Biochemist: What surface does this nanobody cover on its target, a response regulator receiver domain from Hymenobacter?

Target: MKKVLLIVDDEPAMRLILEHYFGTDYQVVTKANGPEAVQWLESGNCPAAIVADYSMPVMNGARFIQRIRADKVCHSVPLIILSGKDSSSTRIECLKMGADDYQIKPFSPEELALRLQNLLNRVRA

Starting nanobody: EVQLVESGGGLVQAGESLRLSCAASGSISGFMFIGWYRQPPGKQREGVAAIDISGRAYYAESVKGRFAISKANAKNTVYLQMNSLRPEDTAVYYCKVLRSDDSYWGQGTQVTVSS

Modelled complex:
């Protein structure tokens, strides 16, 4: 039974890359923005993990973390933020709001996969 | 700032091939991805193909097996080989590069496939 991975990124090429890369090991669900991802969660869905871009229209990564951590069912879901901002203040803000990890762009999908696996393995260890 | 110029578009008949080029004003190594997008008449822009930082290629299902993306880092150029063209491939084709969170678009090149 494949775990569900929710990917939230407004960039079509990023959704294509990550869906292809992770689709072998996960049931990948992609959403183009925070509101669509939230609507999917509110429809009774809860993924095993979330990967979300920081720089999204309508609902940026910080607002998205806040909304996920307030969710009645999925508030504890492992959450990685992707960002081109390598500033300490942005990373600290995301971690304080409840992100479990923060992946700086540019990165290879292999780097992200290792971070994701480490988070999921910690729950099992 | 990276400037991108697409070329190679044109009018062709169904079943024919075209090769698009995207020439960049600077280095195309080290970007998160380099990709081709298209905007069919009256529709939203959609992703077609991408190469990630490791050089791995990815394709939309509608073009898989017919299109091939490649890059020549020494020439700062990305290519899209389009084979077995169909009328539904008619669109303005754009290349895009994504660095960190900054992205750069070309101006587009028209591809028209007649039946």
């Amino acid at each position: 039974m494949k775990k569900v991975l929710l990917i939230v990124d407004d960039e079509p090429a990023m959704r294509l890359i990550l869906e292809h890369y992770f689709g072998t090991d996960y049931q990948v669900v992609t959403k183009a923005n925070g509101p669509e991802a939230v609507q999917w969660l509110e429809s009774g869905n809860c993924p095993a993990a979330i990967v979300a871009d920081y720089s999204m229209p309508v609902m940026n990564g910080a607002r998205f973390i806040q909304r996920i951590r307030a969710d009645k069912v999925c508030h504890s879901v492992p959450l990685i933020i992707l960002s081109g901002k390598d500033s300490s203040s942005t990373r600290i803000e995301c971690l304080k709001m409840g992100a479990d990890d923060y992946q700086i762009k540019p990165f290879s999908p292999e780097e992200l996969a290792l971070r994701l696996q480490n988070l999921l393995n910690r729950v099992r260890a | 700032e990276v400037q991108l110029v697409e070329s190679g578009g044109g009018l062709v008949q169904a079943g024919e091939s075209l090769r698009l080029s995207c020439a960049a004003s600077g280095s195309i190594s080290g970007f998160m991805f380099i990709g081709w997008y298209r905007q069919p008449p009256g529709k939203q822009r959609e992703g077609v193909a991408a190469i990630d930082i490791s050089g791995r290629a990815y394709y939309a299902e509608s073009v898989k097996g017919r299109f091939a993306i490649s890059k020549a880092n020494a020439k700062n150029t990305v290519y899209l080989q389009m084979n077995s063209l169909r009328p539904e491939d008619t669109a303005v084709y754009y290349c895009k590069v994504l660095r960190s969170d900054d992205s750069y678009w070309g101006q587009g090149t028209q591809v028209t496939v007649s039946s």

Structural biologist: It covers the target's helical face from Pro12 to His20, neighbouring Glu11, the loop around Gly84 and the stretch from Lys105 to Glu110. Numbering is sequential along each chain, without an antibody scheme. Every structure here is predicted, and every binding verdict is computed from those structures rather than measured.

Biochemist: The starting nanobody is our template. Imagine it with D52F, at a CDR2 aspartate that grazes target Ile17 and Pro109. How would affinity compare?

Structural biologist: Predicted affinity is far lower. No reliable binding mode emerges, perhaps because the ring needs more room than the aspartate leaves.

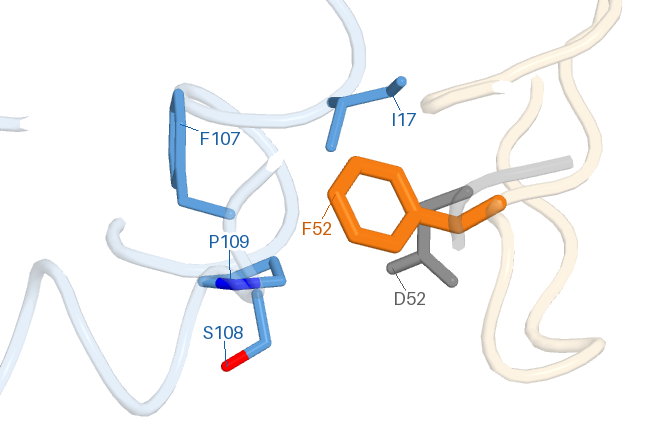
Binder mutation D52F near target Ile17 and Pro109, with the old side chain gray, the new one orange and target residues blue. Each close-up shows one of several predicted models, with close polar atoms joined by dashes; the discussion ignores those that don't recur across predictions.

Biochemist: Binder Phe33 lies against target Glu11, Ala13, Met14 and Ile17, binder Tyr58 against Leu16, Ile17 and His20, and binder Lys96 salt-bridges Glu11. How would you classify F33N, Y58K and K96R together?

Structural biologist: Predicted binding is sharply decreased, and the placement becomes uncertain. Stripping two rings from a largely hydrophobic face may be costly, but the mutations cannot be judged separately.

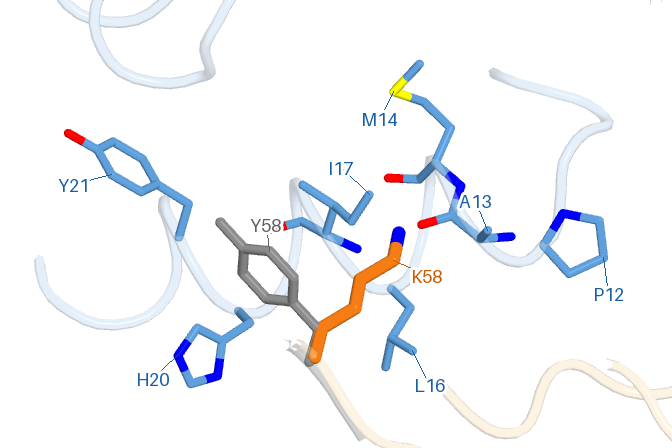
Y58K laid onto the template's pose, near target Leu16, Ile17 and His20.

Biochemist: What's the verdict on F33K, Y59T and L98V? Beside Phe33's helix contacts, binder Tyr59 and Leu98 only brush target Leu16 and Met14, respectively.

Structural biologist: Unfavorable, with much weaker predicted binding and no dependable pose. A charge against target Met14 and Ile17 is a plausible culprit, though untested alone.

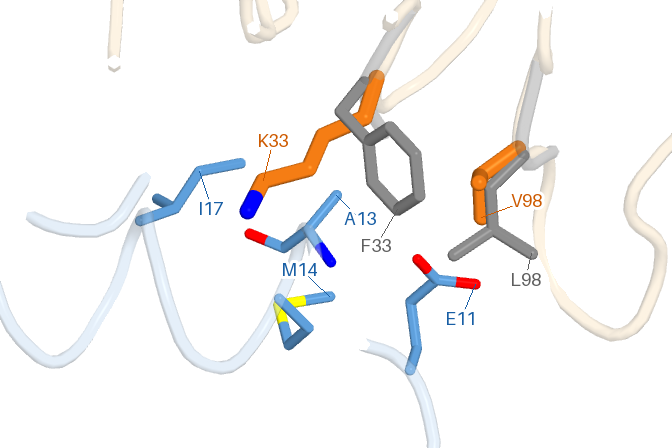
F33K and L98V laid onto the template's pose, near target Glu11, Met14 and Ile17.

Biochemist: How do M32L and S54D change affinity? Binder Met32 nestles among target Met14, Lys105, Pro106 and Phe107, while binder Ser54 skims Ser108 and Glu110.

Structural biologist: They probably raise it greatly in the model, and this becomes the template. Leu32 keeps the same partners, Asp54 hydrogen-bonds to target Ser108, and binder Ser100 now meets Lys105. The less flexible leucine, the new bond or both could be responsible.

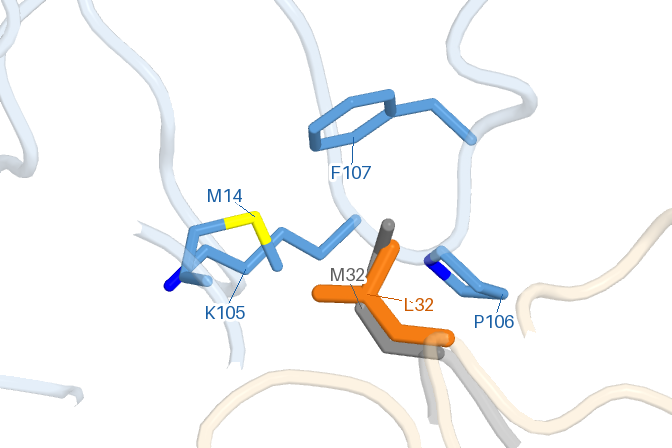
M32L among target Met14, Lys105, Pro106 and Phe107.

Biochemist: Would F31Y, S100A and D102T give the target a stronger partner? Binder Phe31 grazes target Pro106, Ser100 rests on Lys105, and Asp102 has no steady contact.

Structural biologist: No, a weaker one is predicted. Those contacts stay as they were, but binder Asp101 stops nestling against target Gly84, suggesting a small shift in CDR3.

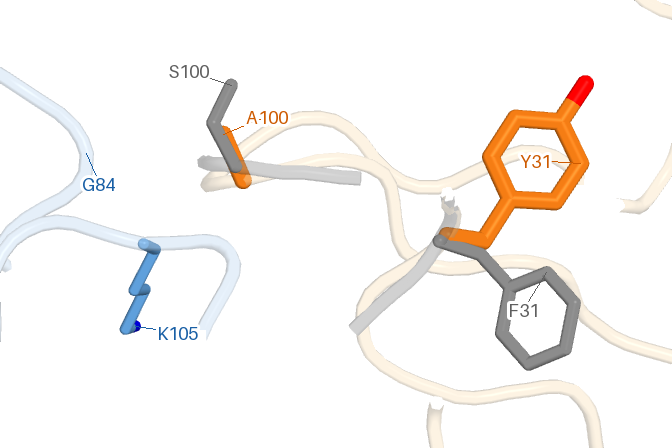
S100A and F31Y, with target Gly84 and Lys105.

Biochemist: How does S100A alone, at that contact with target Lys105, affect the bound state?

Structural biologist: Its predicted stability is essentially unaltered, so the template stays. Alanine also rests on Lys105, and the hydroxyl seems dispensable. The previous loss presumably involved F31Y or D102T.

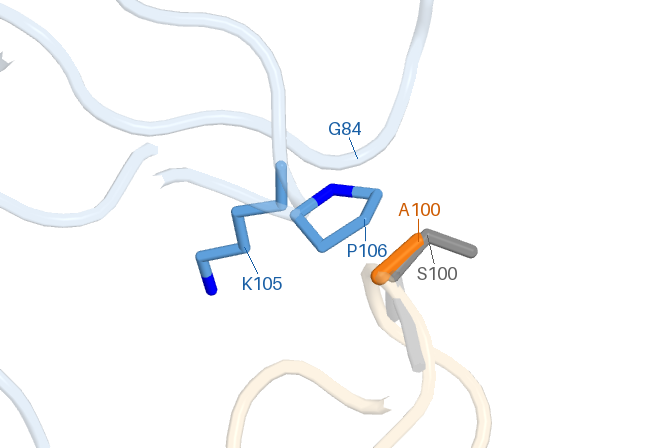
S100A near target Gly84, Lys105 and Pro106.

Biochemist: Suppose the only mutation is A57P, at a CDR2 position with no lasting target contact. How does affinity compare?

Structural biologist: Predicted affinity is comparable, and the mutation is not kept. Proline makes no contact either, and the backbone apparently tolerates its ring.

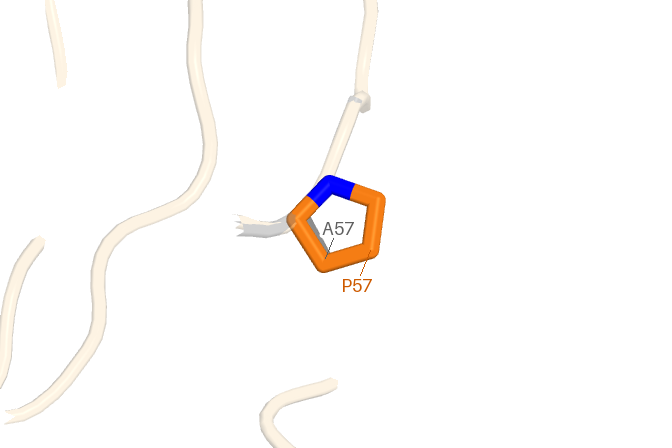
A57P, with no target residue close enough to be drawn.

Biochemist: How would you classify D52F, R56I and R99D? In this template, binder Asp52 sits against target Pro109 and Arg56 against Tyr21, while Arg99 brushes Lys105 and Pro106.

Structural biologist: Predicted binding is greatly decreased, with no trustworthy arrangement. D52F did that alone earlier, so it may suffice here, leaving the arginines' roles open.

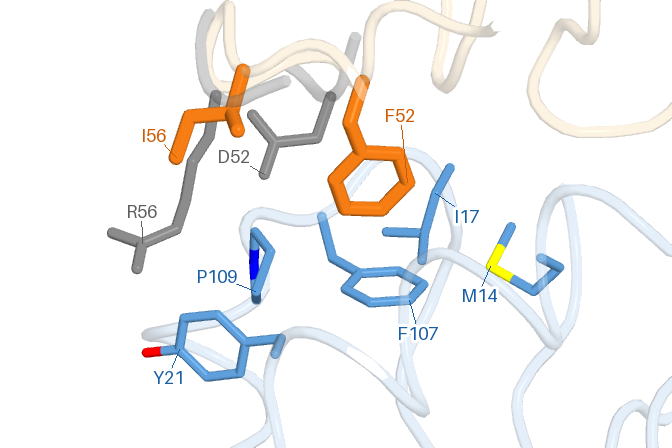
D52F and R56I near target Ile17, Tyr21 and Pro109.

Biochemist: And the verdict on L32M with I53S? Binder Leu32 sits between target Met14 and the Lys105 to Phe107 loop, and binder Ile53 leans on Ser108.

Structural biologist: Unfavorable, with weaker binding expected. Methionine keeps leucine's partners, but Ser53 loses touch with the target. Binder Asp54 also loses its bond to Ser108, Asp52 its contact with Pro109, and Tyr58 its contact with Leu16. This suggests that CDR2 loosens as a whole.

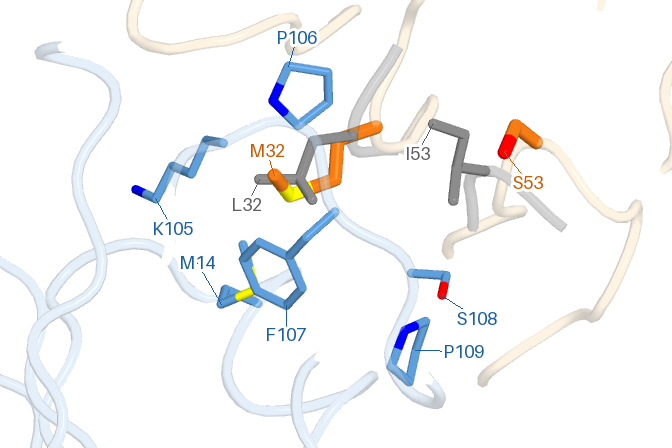
L32M and I53S beside target Met14 and the stretch from Lys105 to Pro109.

Biochemist: How do A50V and R99I change affinity? Binder Ala50 touches target Ile17, and Arg99 lightly meets Lys105 and Pro106.

Structural biologist: The prediction is that they lower it greatly. Val50 still touches Ile17, and Ile99 has no steady partner. Valine might crowd the helix, but the contacts do not explain so large a drop.

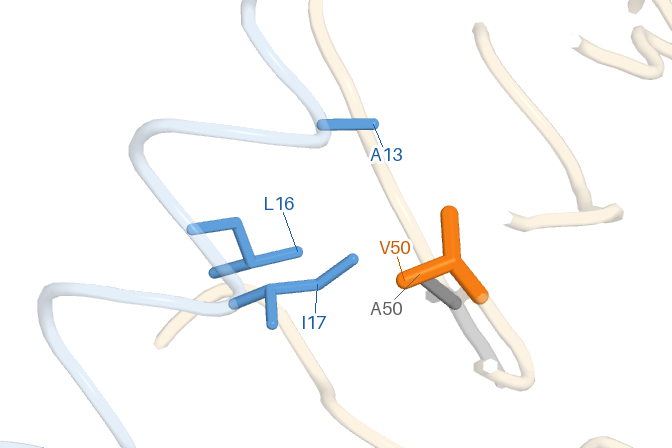
A50V near target Ala13, Leu16 and Ile17.

Biochemist: Do F31I, F33L and S100T make a stronger partner? The old binder residues respectively graze target Pro106, cover the helix around Met14 and rest on Lys105.

Structural biologist: No, a far weaker one is predicted, and it cannot be placed with confidence. Hydrophobicity alone may not replace the two flat rings, though threonine's branch could also interfere.

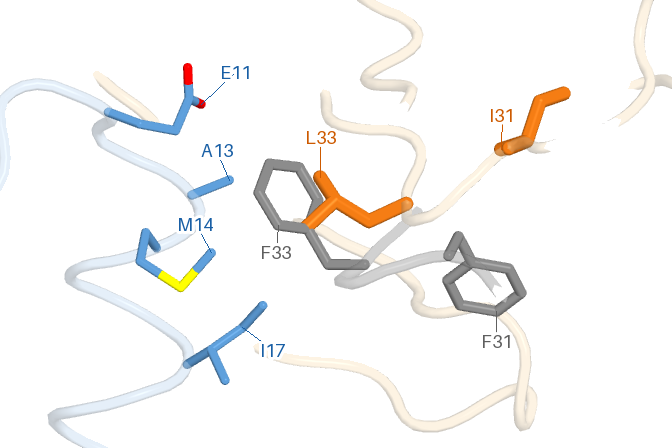
F33L and F31I, with target Glu11, Ala13, Met14 and Ile17.

Biochemist: What do F31Y, S100A and S103G do to the bound state? Binder Phe31 skims target Pro106, Ser100 meets Lys105, and Ser103 has no steady contact.

Structural biologist: It is predicted to be stabilised, and all three enter the template. Ala100 stays on Lys105, while Tyr31 and Gly103 make no lasting contact, so the contacts offer no explanation. The earlier, weaker design had D102T in place of S103G, which suggests that this end of CDR3 matters, perhaps through loop shape.

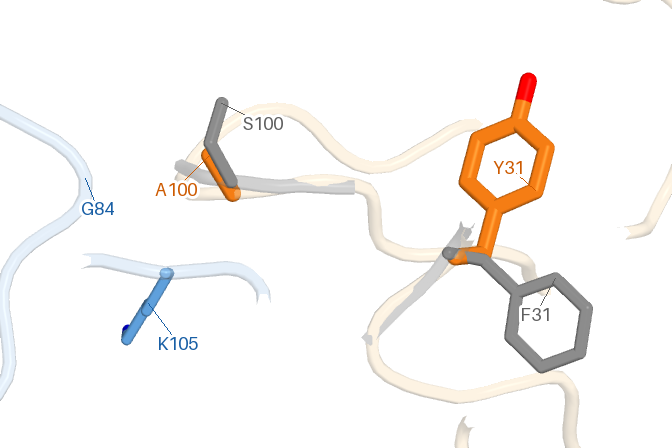
S100A and F31Y, shown with target Gly84 and Lys105.

Biochemist: Picture L98Q alone, where the binder's leucine now just reaches target Glu11. How would affinity compare?

Structural biologist: Predicted affinity is higher, and the template takes this mutation. Gln98 still only grazes Glu11, but the binder's framework Tyr37 now lies against that glutamate. A polar amide may be a better neighbour for the carboxylate than leucine.

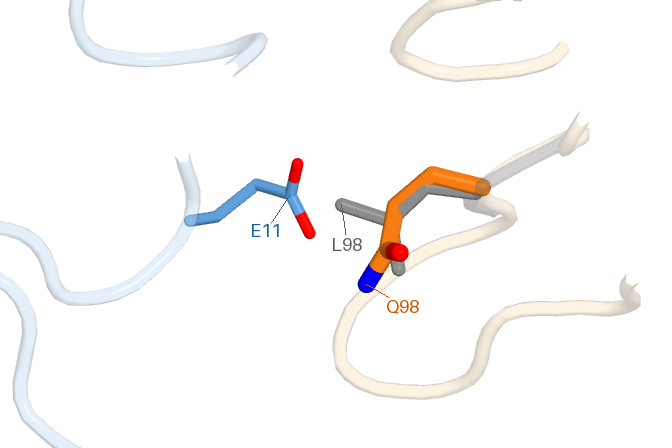
L98Q beside target Glu11.

Biochemist: How would you classify F33N with Y59M? Binder Phe33 still covers target Glu11, Ala13, Met14 and Ile17, and Tyr59 brushes Leu16.

Structural biologist: Predicted binding is about unchanged, so the template stays. Asn33 keeps only Ile17, and binder Tyr37 no longer lies against Glu11. However, Met59's backbone hydrogen-bonds to target His20, Tyr37 to the Ala13 backbone, and binder Asp101 to Ser55, while binder Ile53 reaches Pro106. These gains may offset the lost ring, so Phe33 is not indispensable in every setting.

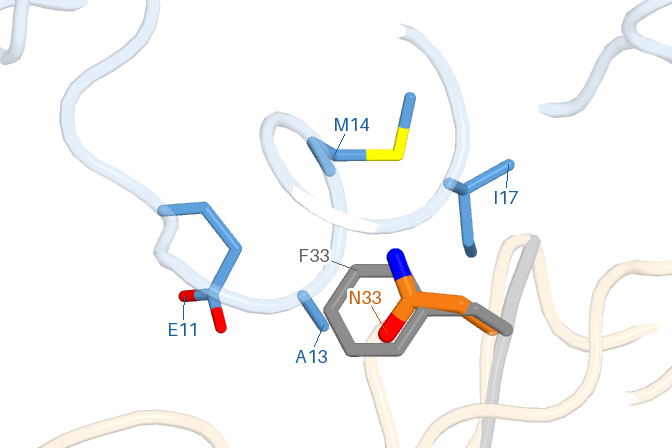
F33N near target Glu11, Ala13, Met14 and Ile17.

Biochemist: What's the verdict on K96P and R99N? Binder Lys96 forms the salt bridge with target Glu11, and Arg99 grazes Pro106.

Structural biologist: Strongly unfavorable for predicted binding. Neither new residue holds a contact, binder Tyr37 stops lying against Glu11, and Ala100 leaves Lys105. Losing the charge pair probably hurts, and proline could distort the base of CDR3, though R99N may contribute.

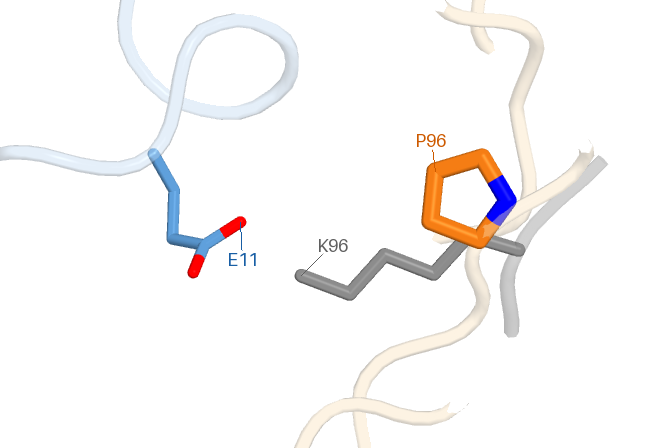
K96P near target Glu11.

Biochemist: How does I53S by itself change affinity, given that the binder's isoleucine leans on target Ser108?

Structural biologist: It probably lowers it sharply, by the prediction. Serine makes no steady contact, binder Leu32 loses target Met14 and Phe107, and binder Asp52 loses Ile17. Neighbouring contacts suffer in both designs with Ser53, so isoleucine's bulk seems to brace the surrounding interface.

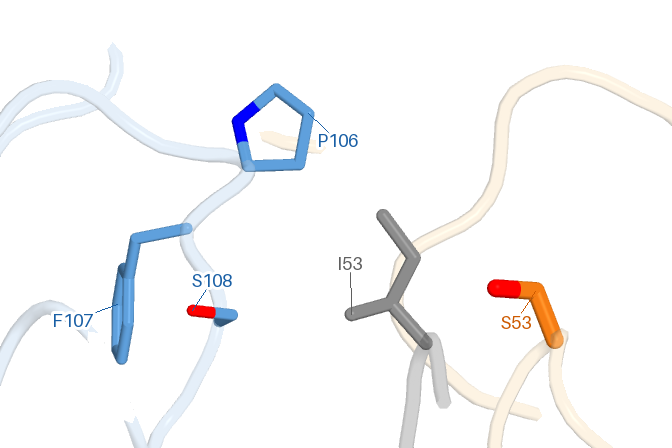
I53S near target Pro106, Phe107 and Ser108.

Biochemist: Would D54E, K96R and A100L give a stronger partner? Binder Asp54 bonds to target Ser108, Lys96 pairs with Glu11, and Ala100 touches Lys105.

Structural biologist: No, a much weaker one is expected, with no convincing pose. Charges are preserved but every side chain grows, so fit may be the problem. K96R appears in two such designs, though never alone.

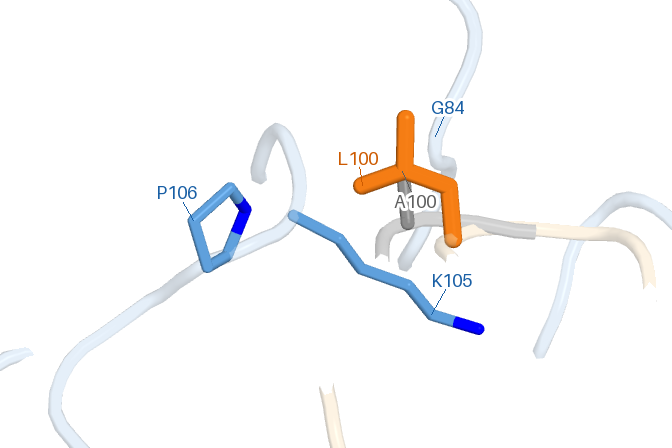
A100L near target Gly84, Lys105 and Pro106.

Biochemist: How do F33Y and Y58V affect the bound state? Binder Phe33 lies over target Glu11, Ala13, Met14 and Ile17, and Tyr58 spans Leu16, Ile17, His20 and Tyr21.

Structural biologist: It is predicted to be greatly destabilised. Tyr33 keeps those partners and adds a hydrogen bond to Glu11, but binder Tyr37 no longer lies against that glutamate, and Val58 loses Tyr21. The hydroxyl may disturb the arrangement around Glu11, or valine may cover too little helix.

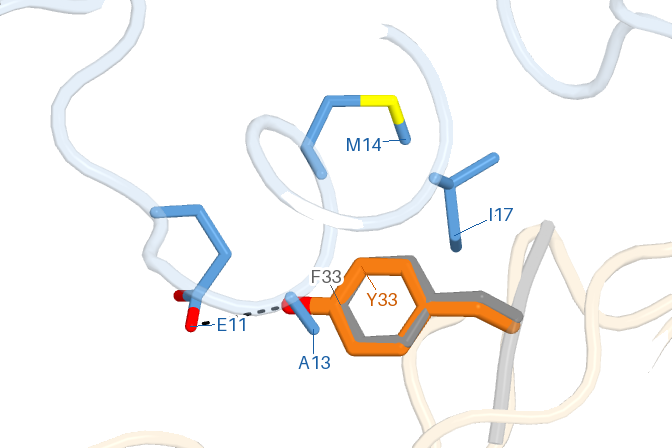
F33Y near target Glu11, Ala13, Met14 and Ile17.

Biochemist: Which design comes out best overall?

Structural biologist: The template carrying F31Y, M32L, S54D, L98Q, S100A and S103G. Its modelled interface is confident, and it is predicted to bind far better than the start.

Final nanobody: EVQLVESGGGLVQAGESLRLSCAASGSISGYLFIGWYRQPPGKQREGVAAIDIDGRAYYAESVKGRFAISKANAKNTVYLQMNSLRPEDTAVYYCKVQRADDGYWGQGTQVTVSS

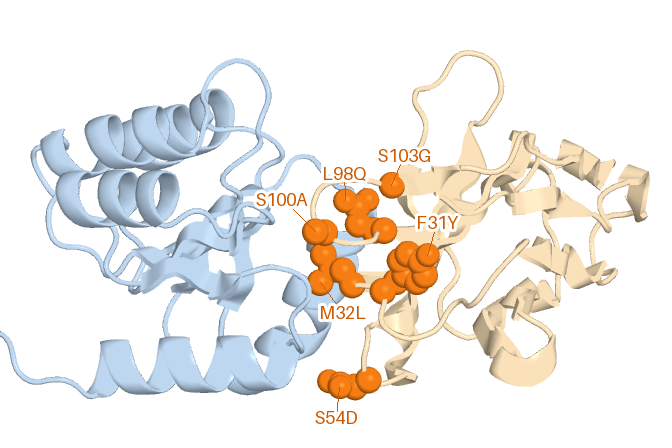
The final complex, with the target pale blue, the binder pale orange and side chains that differ from the start as orange spheres.

Biochemist: So what does this target want from a binder?

Structural biologist: The predictions favor hydrophobic cover over its helix and adjoining loop, from binder Leu32, Phe33, a small Ala50 and Tyr58, with bulky Ile53 against target Ser108. Around that, they favor well-placed polar groups: binder Lys96 and Tyr37 at target Glu11 with Gln98 nearby, binder Asp54 at Ser108, and binder Asp101 at Lys105 and the Gly84 backbone, despite like-charged target Asp53 close by. Binder position 100 accepts serine or alanine.

The clearest things to avoid in the binder are phenylalanine at 52 and serine at 53, each predicted to be very costly alone. Replacing Tyr58, Lys96 or Arg99, or enlarging position 50 or 100, also looks risky, though that evidence comes only from combined mutations.